Student: The target is a bacterial putative restriction endonuclease domain-containing protein, possibly just one domain of it.

Target sequence: MTAVALNVRPLELTHELFTALCRSNPDLRLERSPRGELIVMAPAGSNSGRRNARLNHRLLDWADRDRTGVVFDSSTGFTLPNGAIRSPDAAWIRRERWQALSLEQQEGFAPLSPDFVIELRSASDDLNTLQLKMEEYLANGVQLGWLIDPQARRVEIYRPGHPVQRLENPALLSAELLPGWQLDVQEIFDLQ

Starting minibinder sequence: MEELRKFLKKLLPGLPTEAWEEDGIIQIYIGVHSNISPKSPEGRKEVERKTDELLQFLKKMMQ

The two are predicted to dock like this:
Amino acid sequence: MTAVALNVRPLELTHELFTALCRSNPDLRLERSPRGELIVMAPAGSNSGRRNARLNHRLLDWADRDRTGVVFDSSTGFTLPNGAIRSPDAAWIRRERWQALSLEQQEGFAPLSPDFVIELRSASDDLNTLQLKMEEYLANGVQLGWLIDPQARRVEIYRPGHPVQRLENPALLSAELLPGWQLDVQEIFDLQ
Amino acid sequence: MEELRKFLKKLLPGLPTEAWEEDGIIQIYIGVHSNISPKSPEGRKEVERKTDELLQFLKKMMQ
């Protein structure tokens, strides 16, 4: 069992209630589906935590030099146009888009889709569920998504208007959206 | 699943509840009668407390 979806209709799962539940349950990963369901996911295991830390460090290191966007880790929730509140394992947003938000919007579950998201599959994550989540990101304005699957040693690349590209055991990942960044995917697969 | 259904009936007596599995995800539906609304501050606080109890049960199940 990797996740639970709670449909509490006709009770609206408002931003206020969702926030209160997150505060009361800090060791659970919570999201809100586009249908207003509360999605409950178990905490990631230690190796997934290590992979996430490495991944976010590499992305942030590049972004700090590139200076065109802002990086967010898995603790960040974004309110998508379809009403979902999602927490990708890593996200990058063009700086001008982030700076266009008010301070209040930046302090909450920011009402925008990232330009780039990464989902890092843990042992507890169902692949099909993550693939559907990646398609949801694209439908809501995300311009590039990577689904990194360490157990299968696979990466799936999601881009609007393109079929999903599947890479088996790739060494490096790069994209035109992220000029000058090459991720050594083996570091993510094989944990040092 | 039967333990979850029993827990839901104990936690939310008199409300329609359903639980099923779809694509590796446990789905839980909690209905209310049309004239029952947790719009009051007391009602909203009770919903939060009950949801927290359910989340604690689910946390143990997910172990």

Tutor: All structures and binding outcomes here are computed predictions, not measurements.

Student: Is the binder mutant L54F an improvement or a regression over the starting design?

Tutor: A predicted regression. L54, in the binder's second helix, rests against target L6, and with phenylalanine there is no reliable model of the complex. The ring may be too bulky for this spot, so leucine stays.

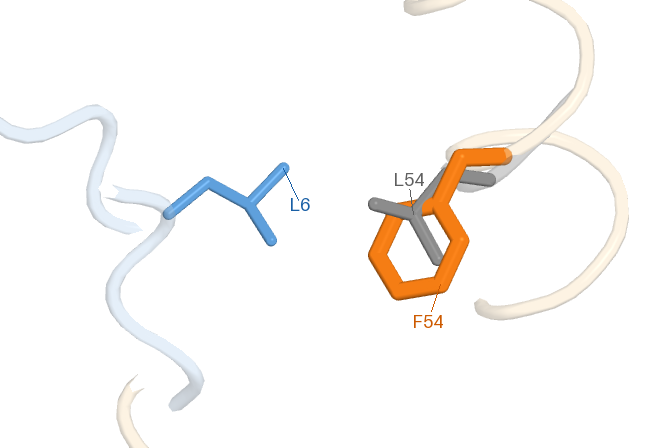
L54F beside target L6, with the old side chain in gray, the new one in orange and target residues in blue. Dashes in these pictures mark polar contacts in a single prediction; some don't hold up in repeat predictions, and the text doesn't count them.

Student: Tell me whether M61Q affects binding.

Tutor: It doesn't appear to in the prediction. Near the end of the binder's second helix, methionine and glutamine both lie against target M1, suggesting that this contact tolerates a polar side chain. The binder keeps M61.

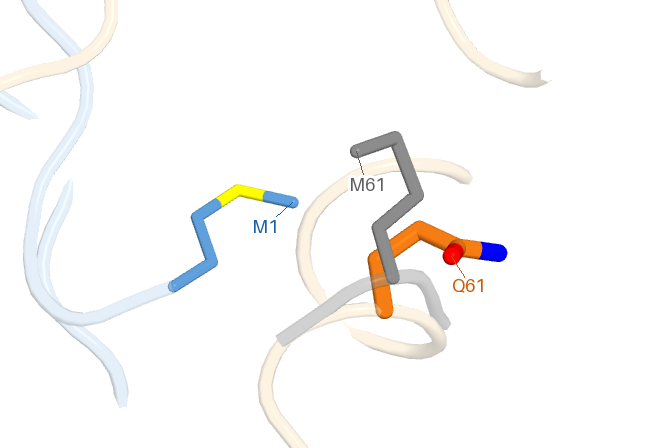
M61Q beside target M1.

Student: True or false: I28Y changes binding very little.

Tutor: False; predicted binding deteriorates. I28, in the binder's second strand, touches target V4 and L6 while its backbone hydrogen-bonds to those of target A5 and N7. The mutant cannot be placed with confidence, perhaps because the large ring disrupts this strand pairing. Isoleucine stays.

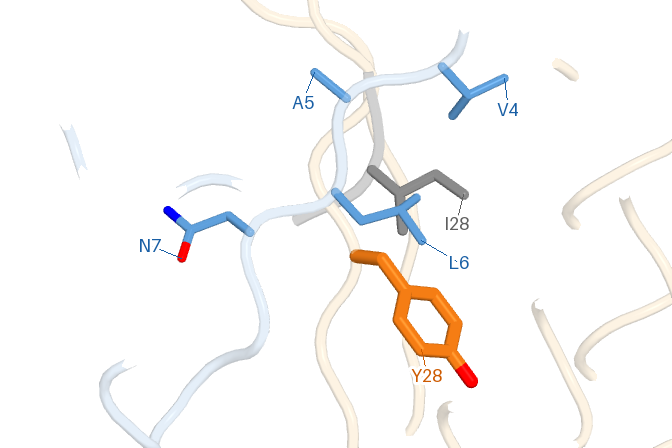
I28Y with target V4, A5, L6 and N7.

Student: Could T51L boost binding to the target?

Tutor: Yes, the predicted boost is large. Both residues contact target L21 from the binder's second helix, so the partner is unchanged. Leucine is larger and lacks threonine's hydroxyl, which probably suits this nonpolar surface better. This mutant becomes the best design so far.

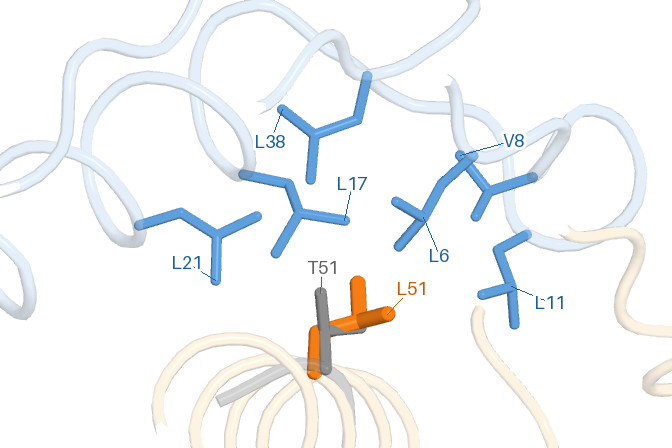
T51L among target L6, V8, L11, L17, L21 and L38.

Student: Is V47I an improvement or a regression over that design?

Tutor: Neither; it is predicted to perform on par. Valine and isoleucine both meet target L11 from the binder's second helix, and the extra carbon finds no new partner. V47 is retained.

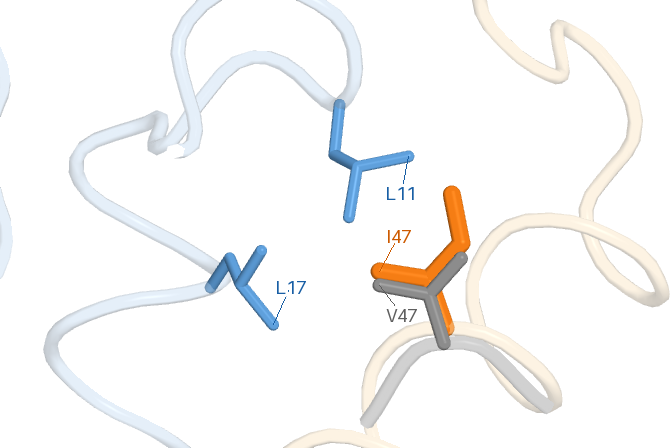
V47I near target L11 and L17.

Student: Does E48F affect how the binder holds the target?

Tutor: It seems to: modelled binding improves. Glutamate, in the binder's second helix, touches only target L17, whereas phenylalanine also reaches A20, L21 and S24. The ring plausibly covers this mostly nonpolar helical face better. Elsewhere, binder I30 gains contact with target L11, binder K39 forms a salt bridge with target E12, and binder R44 hydrogen-bonds to the backbone of target L11. E48F is carried forward with T51L.

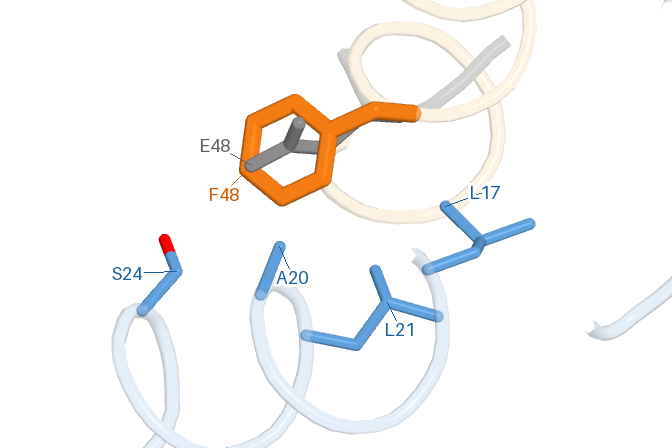
E48F with target L17, A20, L21 and S24.

Student: True or false: compared with the best design so far, D52L makes little difference.

Tutor: False; predicted binding deteriorates sharply. From the binder's second helix, aspartate hydrogen-bonds to target S24 and N25, and leucine trades those bonds for contact with target L21. Binder F48 also loses target S24, and binder R44 loses its bond to target L11, though a few contacts appear elsewhere. This polar patch seems to need a polar partner, so D52 stays.

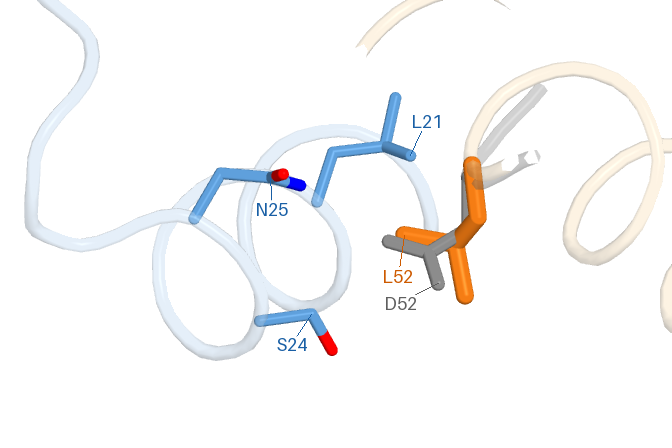
D52L with target L21, S24 and N25.

Student: Could L15Y strengthen binding?

Tutor: Yes, it is predicted to. Leucine, in a binder loop, has no consistent contact with the target. Tyrosine just grazes target L11, and binder P38 now settles against that residue too. Such small changes don't fully explain the gain, but L15Y joins the best design so far.

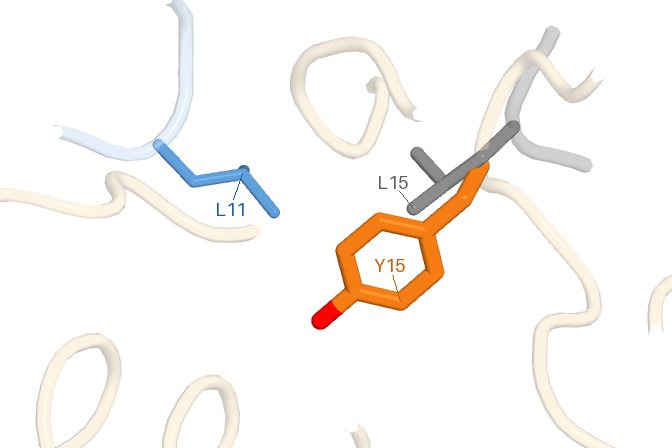
L15Y near target L11.

Student: In terms of binding, is F48I an improvement or a regression?

Tutor: A large predicted regression. Isoleucine keeps target L17 but loses A20, L21 and S24, leaving the same lone partner that glutamate has here. Being hydrophobic is apparently not enough, and the ring's reach probably matters. F48 stays.

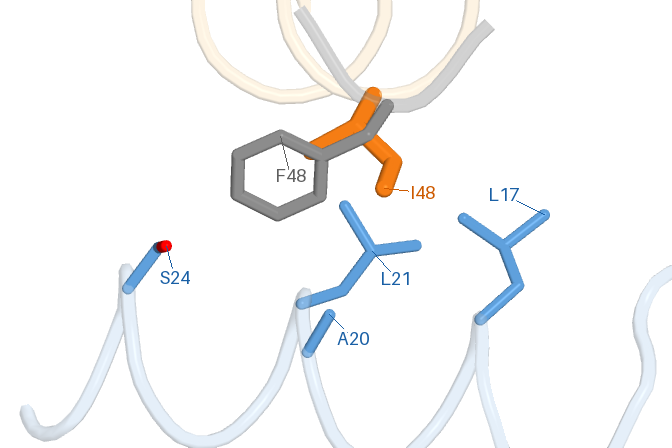
F48I with target L17, A20, L21 and S24.

Student: Tell me whether I26M affects binding.

Tutor: Not appreciably, according to the model. In the binder's second strand, either residue touches target M1 and V4 and makes backbone hydrogen bonds with target A3 and A5. The pairing is preserved, and the design keeps isoleucine.

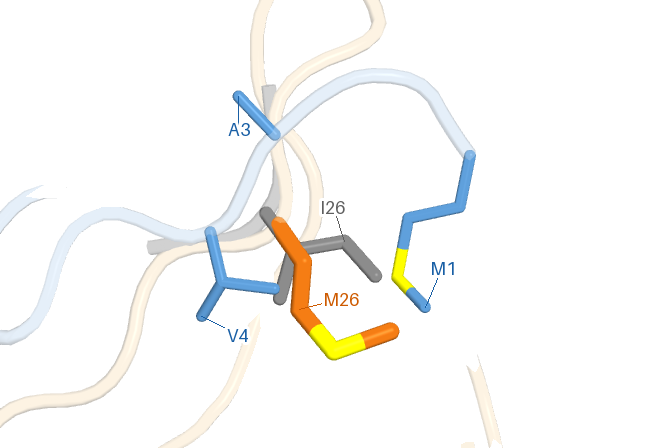
I26M with target M1, A3 and V4.

Student: True or false: Q27M changes binding very little.

Tutor: True, as computed. Glutamine, also in the binder's second strand, only brushes target A5. Methionine makes fuller contact, but covering so small a side chain may add little. The mutation is not kept.

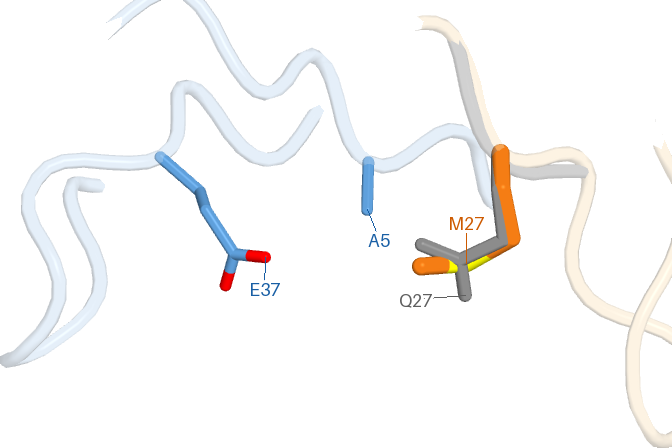
Q27M near target A5 and E37.

Student: Could G31I boost binding?

Tutor: No, it is expected to reduce binding greatly. This binder loop glycine lightly touches target P10 and L11, while isoleucine makes no lasting contact. Binder Y29 loses target P10, and binder R44 loses its hydrogen bonds to the backbone of target L11 and E12, although binder G24 gains one to target T2. The loop may need glycine's small size or flexibility, so G31 stays.

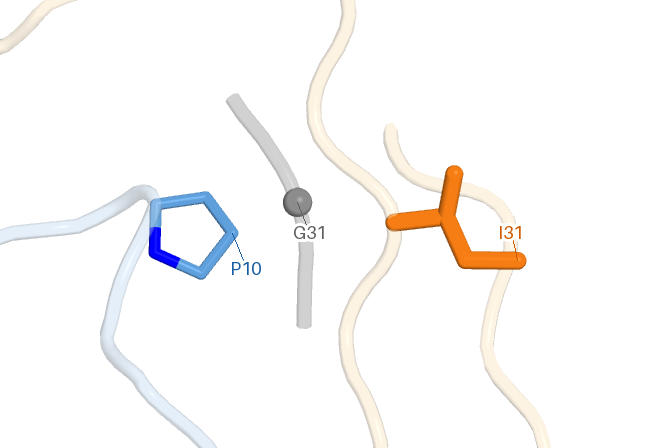
G31I near target P10.

Student: Is M62L an improvement or a regression over the best design so far?

Tutor: Neither; the predictions are about level. At the end of the binder's second helix, methionine contacts target M1, A3, V40, M41 and A42. Leucine gives up target A3 and M41 but adds V4, so either nonpolar side chain seems to serve. M62 remains.

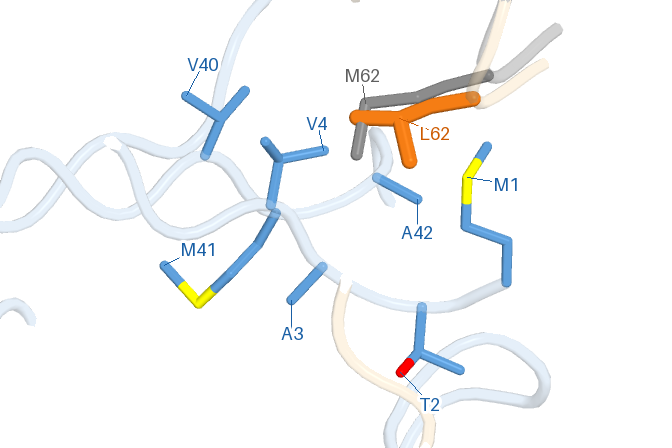
M62L among target M1, A3, V4, V40, M41 and A42.

Student: Does K39R affect binding?

Tutor: It doesn't appear to in the model. Arginine preserves the salt bridge from this binder loop to target E12 and also lies against that residue. The positive charge common to both may be what counts, and lysine stays.

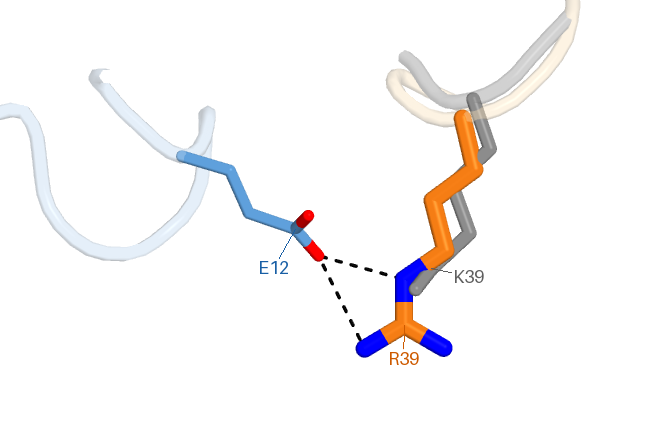
K39R beside target E12.

Student: True or false: Q56T leaves binding much as it is.

Tutor: True, by prediction. Glutamine, in the binder's second helix, hydrogen-bonds to target N25, while the shorter threonine has no persistent contact. That bond looks dispensable, though the design keeps Q56.

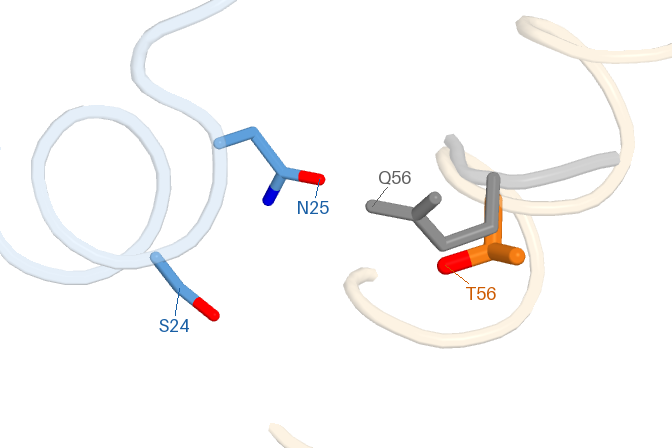
Q56T near target S24 and N25.

Student: Could L55D tighten the binder's hold?

Tutor: No, predicted binding falls steeply. From the binder's second helix, L55 nestles among target L21, N25, L28, L30, L38 and V40. With aspartate, no dependable bound arrangement emerges, probably because burying a charge in this largely hydrophobic pocket is costly. Leucine stays.

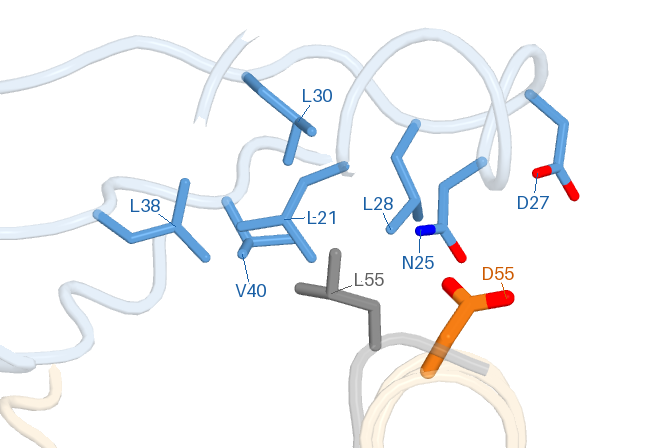
L55D among target L21, N25, L28, L30, L38 and V40.

Student: Is K59Y an improvement or a regression?

Tutor: Neither; modelled binding is on par. Lysine, in the binder's second helix, touches target D27 and L28 and forms a salt bridge with D27. Tyrosine touches both and adds target P43, but the salt bridge goes, as does the bond from binder Q56 to target N25. Gains and losses may cancel, and K59 is retained.

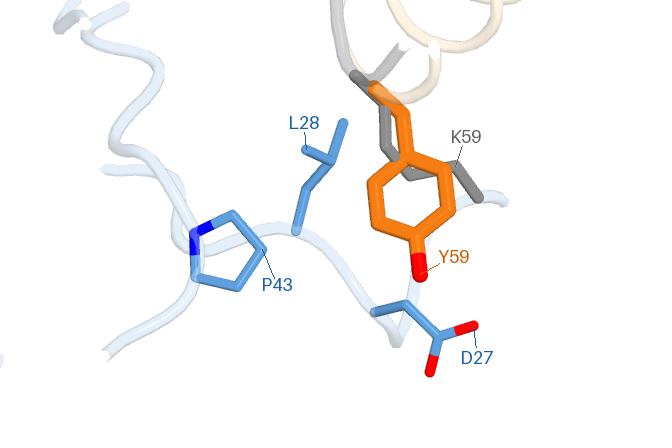
K59Y with target D27, L28 and P43.

Student: Tell me whether I28M affects binding.

Tutor: The predictions suggest not. Methionine keeps the contacts with target V4 and L6 and the backbone bonds to target A5 and N7. A flexible chain presumably fits where tyrosine's rigid ring does not. Isoleucine stays.

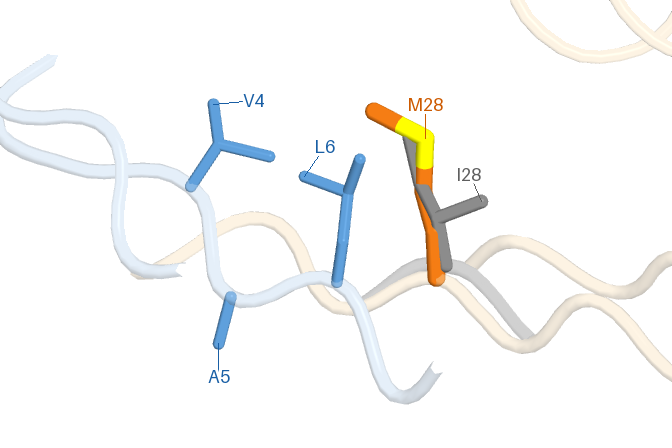
I28M with target V4, A5 and L6.

Student: Which design ranks best overall?

Tutor: The one combining L15Y, E48F and T51L, which is predicted to bind far better than the start, with a confidently modelled interface.

Its sequence is: MEELRKFLKKLLPGYPTEAWEEDGIIQIYIGVHSNISPKSPEGRKEVFRKLDELLQFLKKMMQ

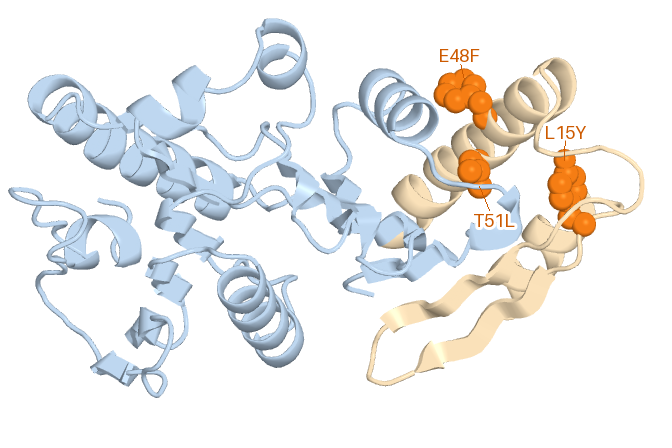
The whole final complex, with the target in pale blue, the binder in pale orange and side chains that differ from the start as orange spheres.

Student: What does this target want from a binder?

Tutor: The predictions favor a strand that pairs with the target backbone from A3 to N7, with isoleucine or methionine at binder positions 26 and 28. Alongside it, they favor a helix that covers the target's nonpolar surface: phenylalanine at binder position 48, leucines at 51, 54 and 55, and methionine or leucine at 62.

Around that core, they favor aspartate at binder position 52 for hydrogen bonds to target S24 and N25. In the binder's loops they favor glycine at 31 and, for less clear reasons, tyrosine at 15, while lysine or arginine at 39 can pair with target E12. Binder positions 27, 47, 56, 59 and 61 tolerate the mutations tried without benefiting.

They argue against large rings at binder positions 28 and 54, a negative charge at 55 and a bulky residue at 31, and against trading the ring at 48 or the hydrogen bonds at 52 for an aliphatic side chain. Added hydrophobic bulk seems to help where the target offers both a nonpolar surface and room to fit it.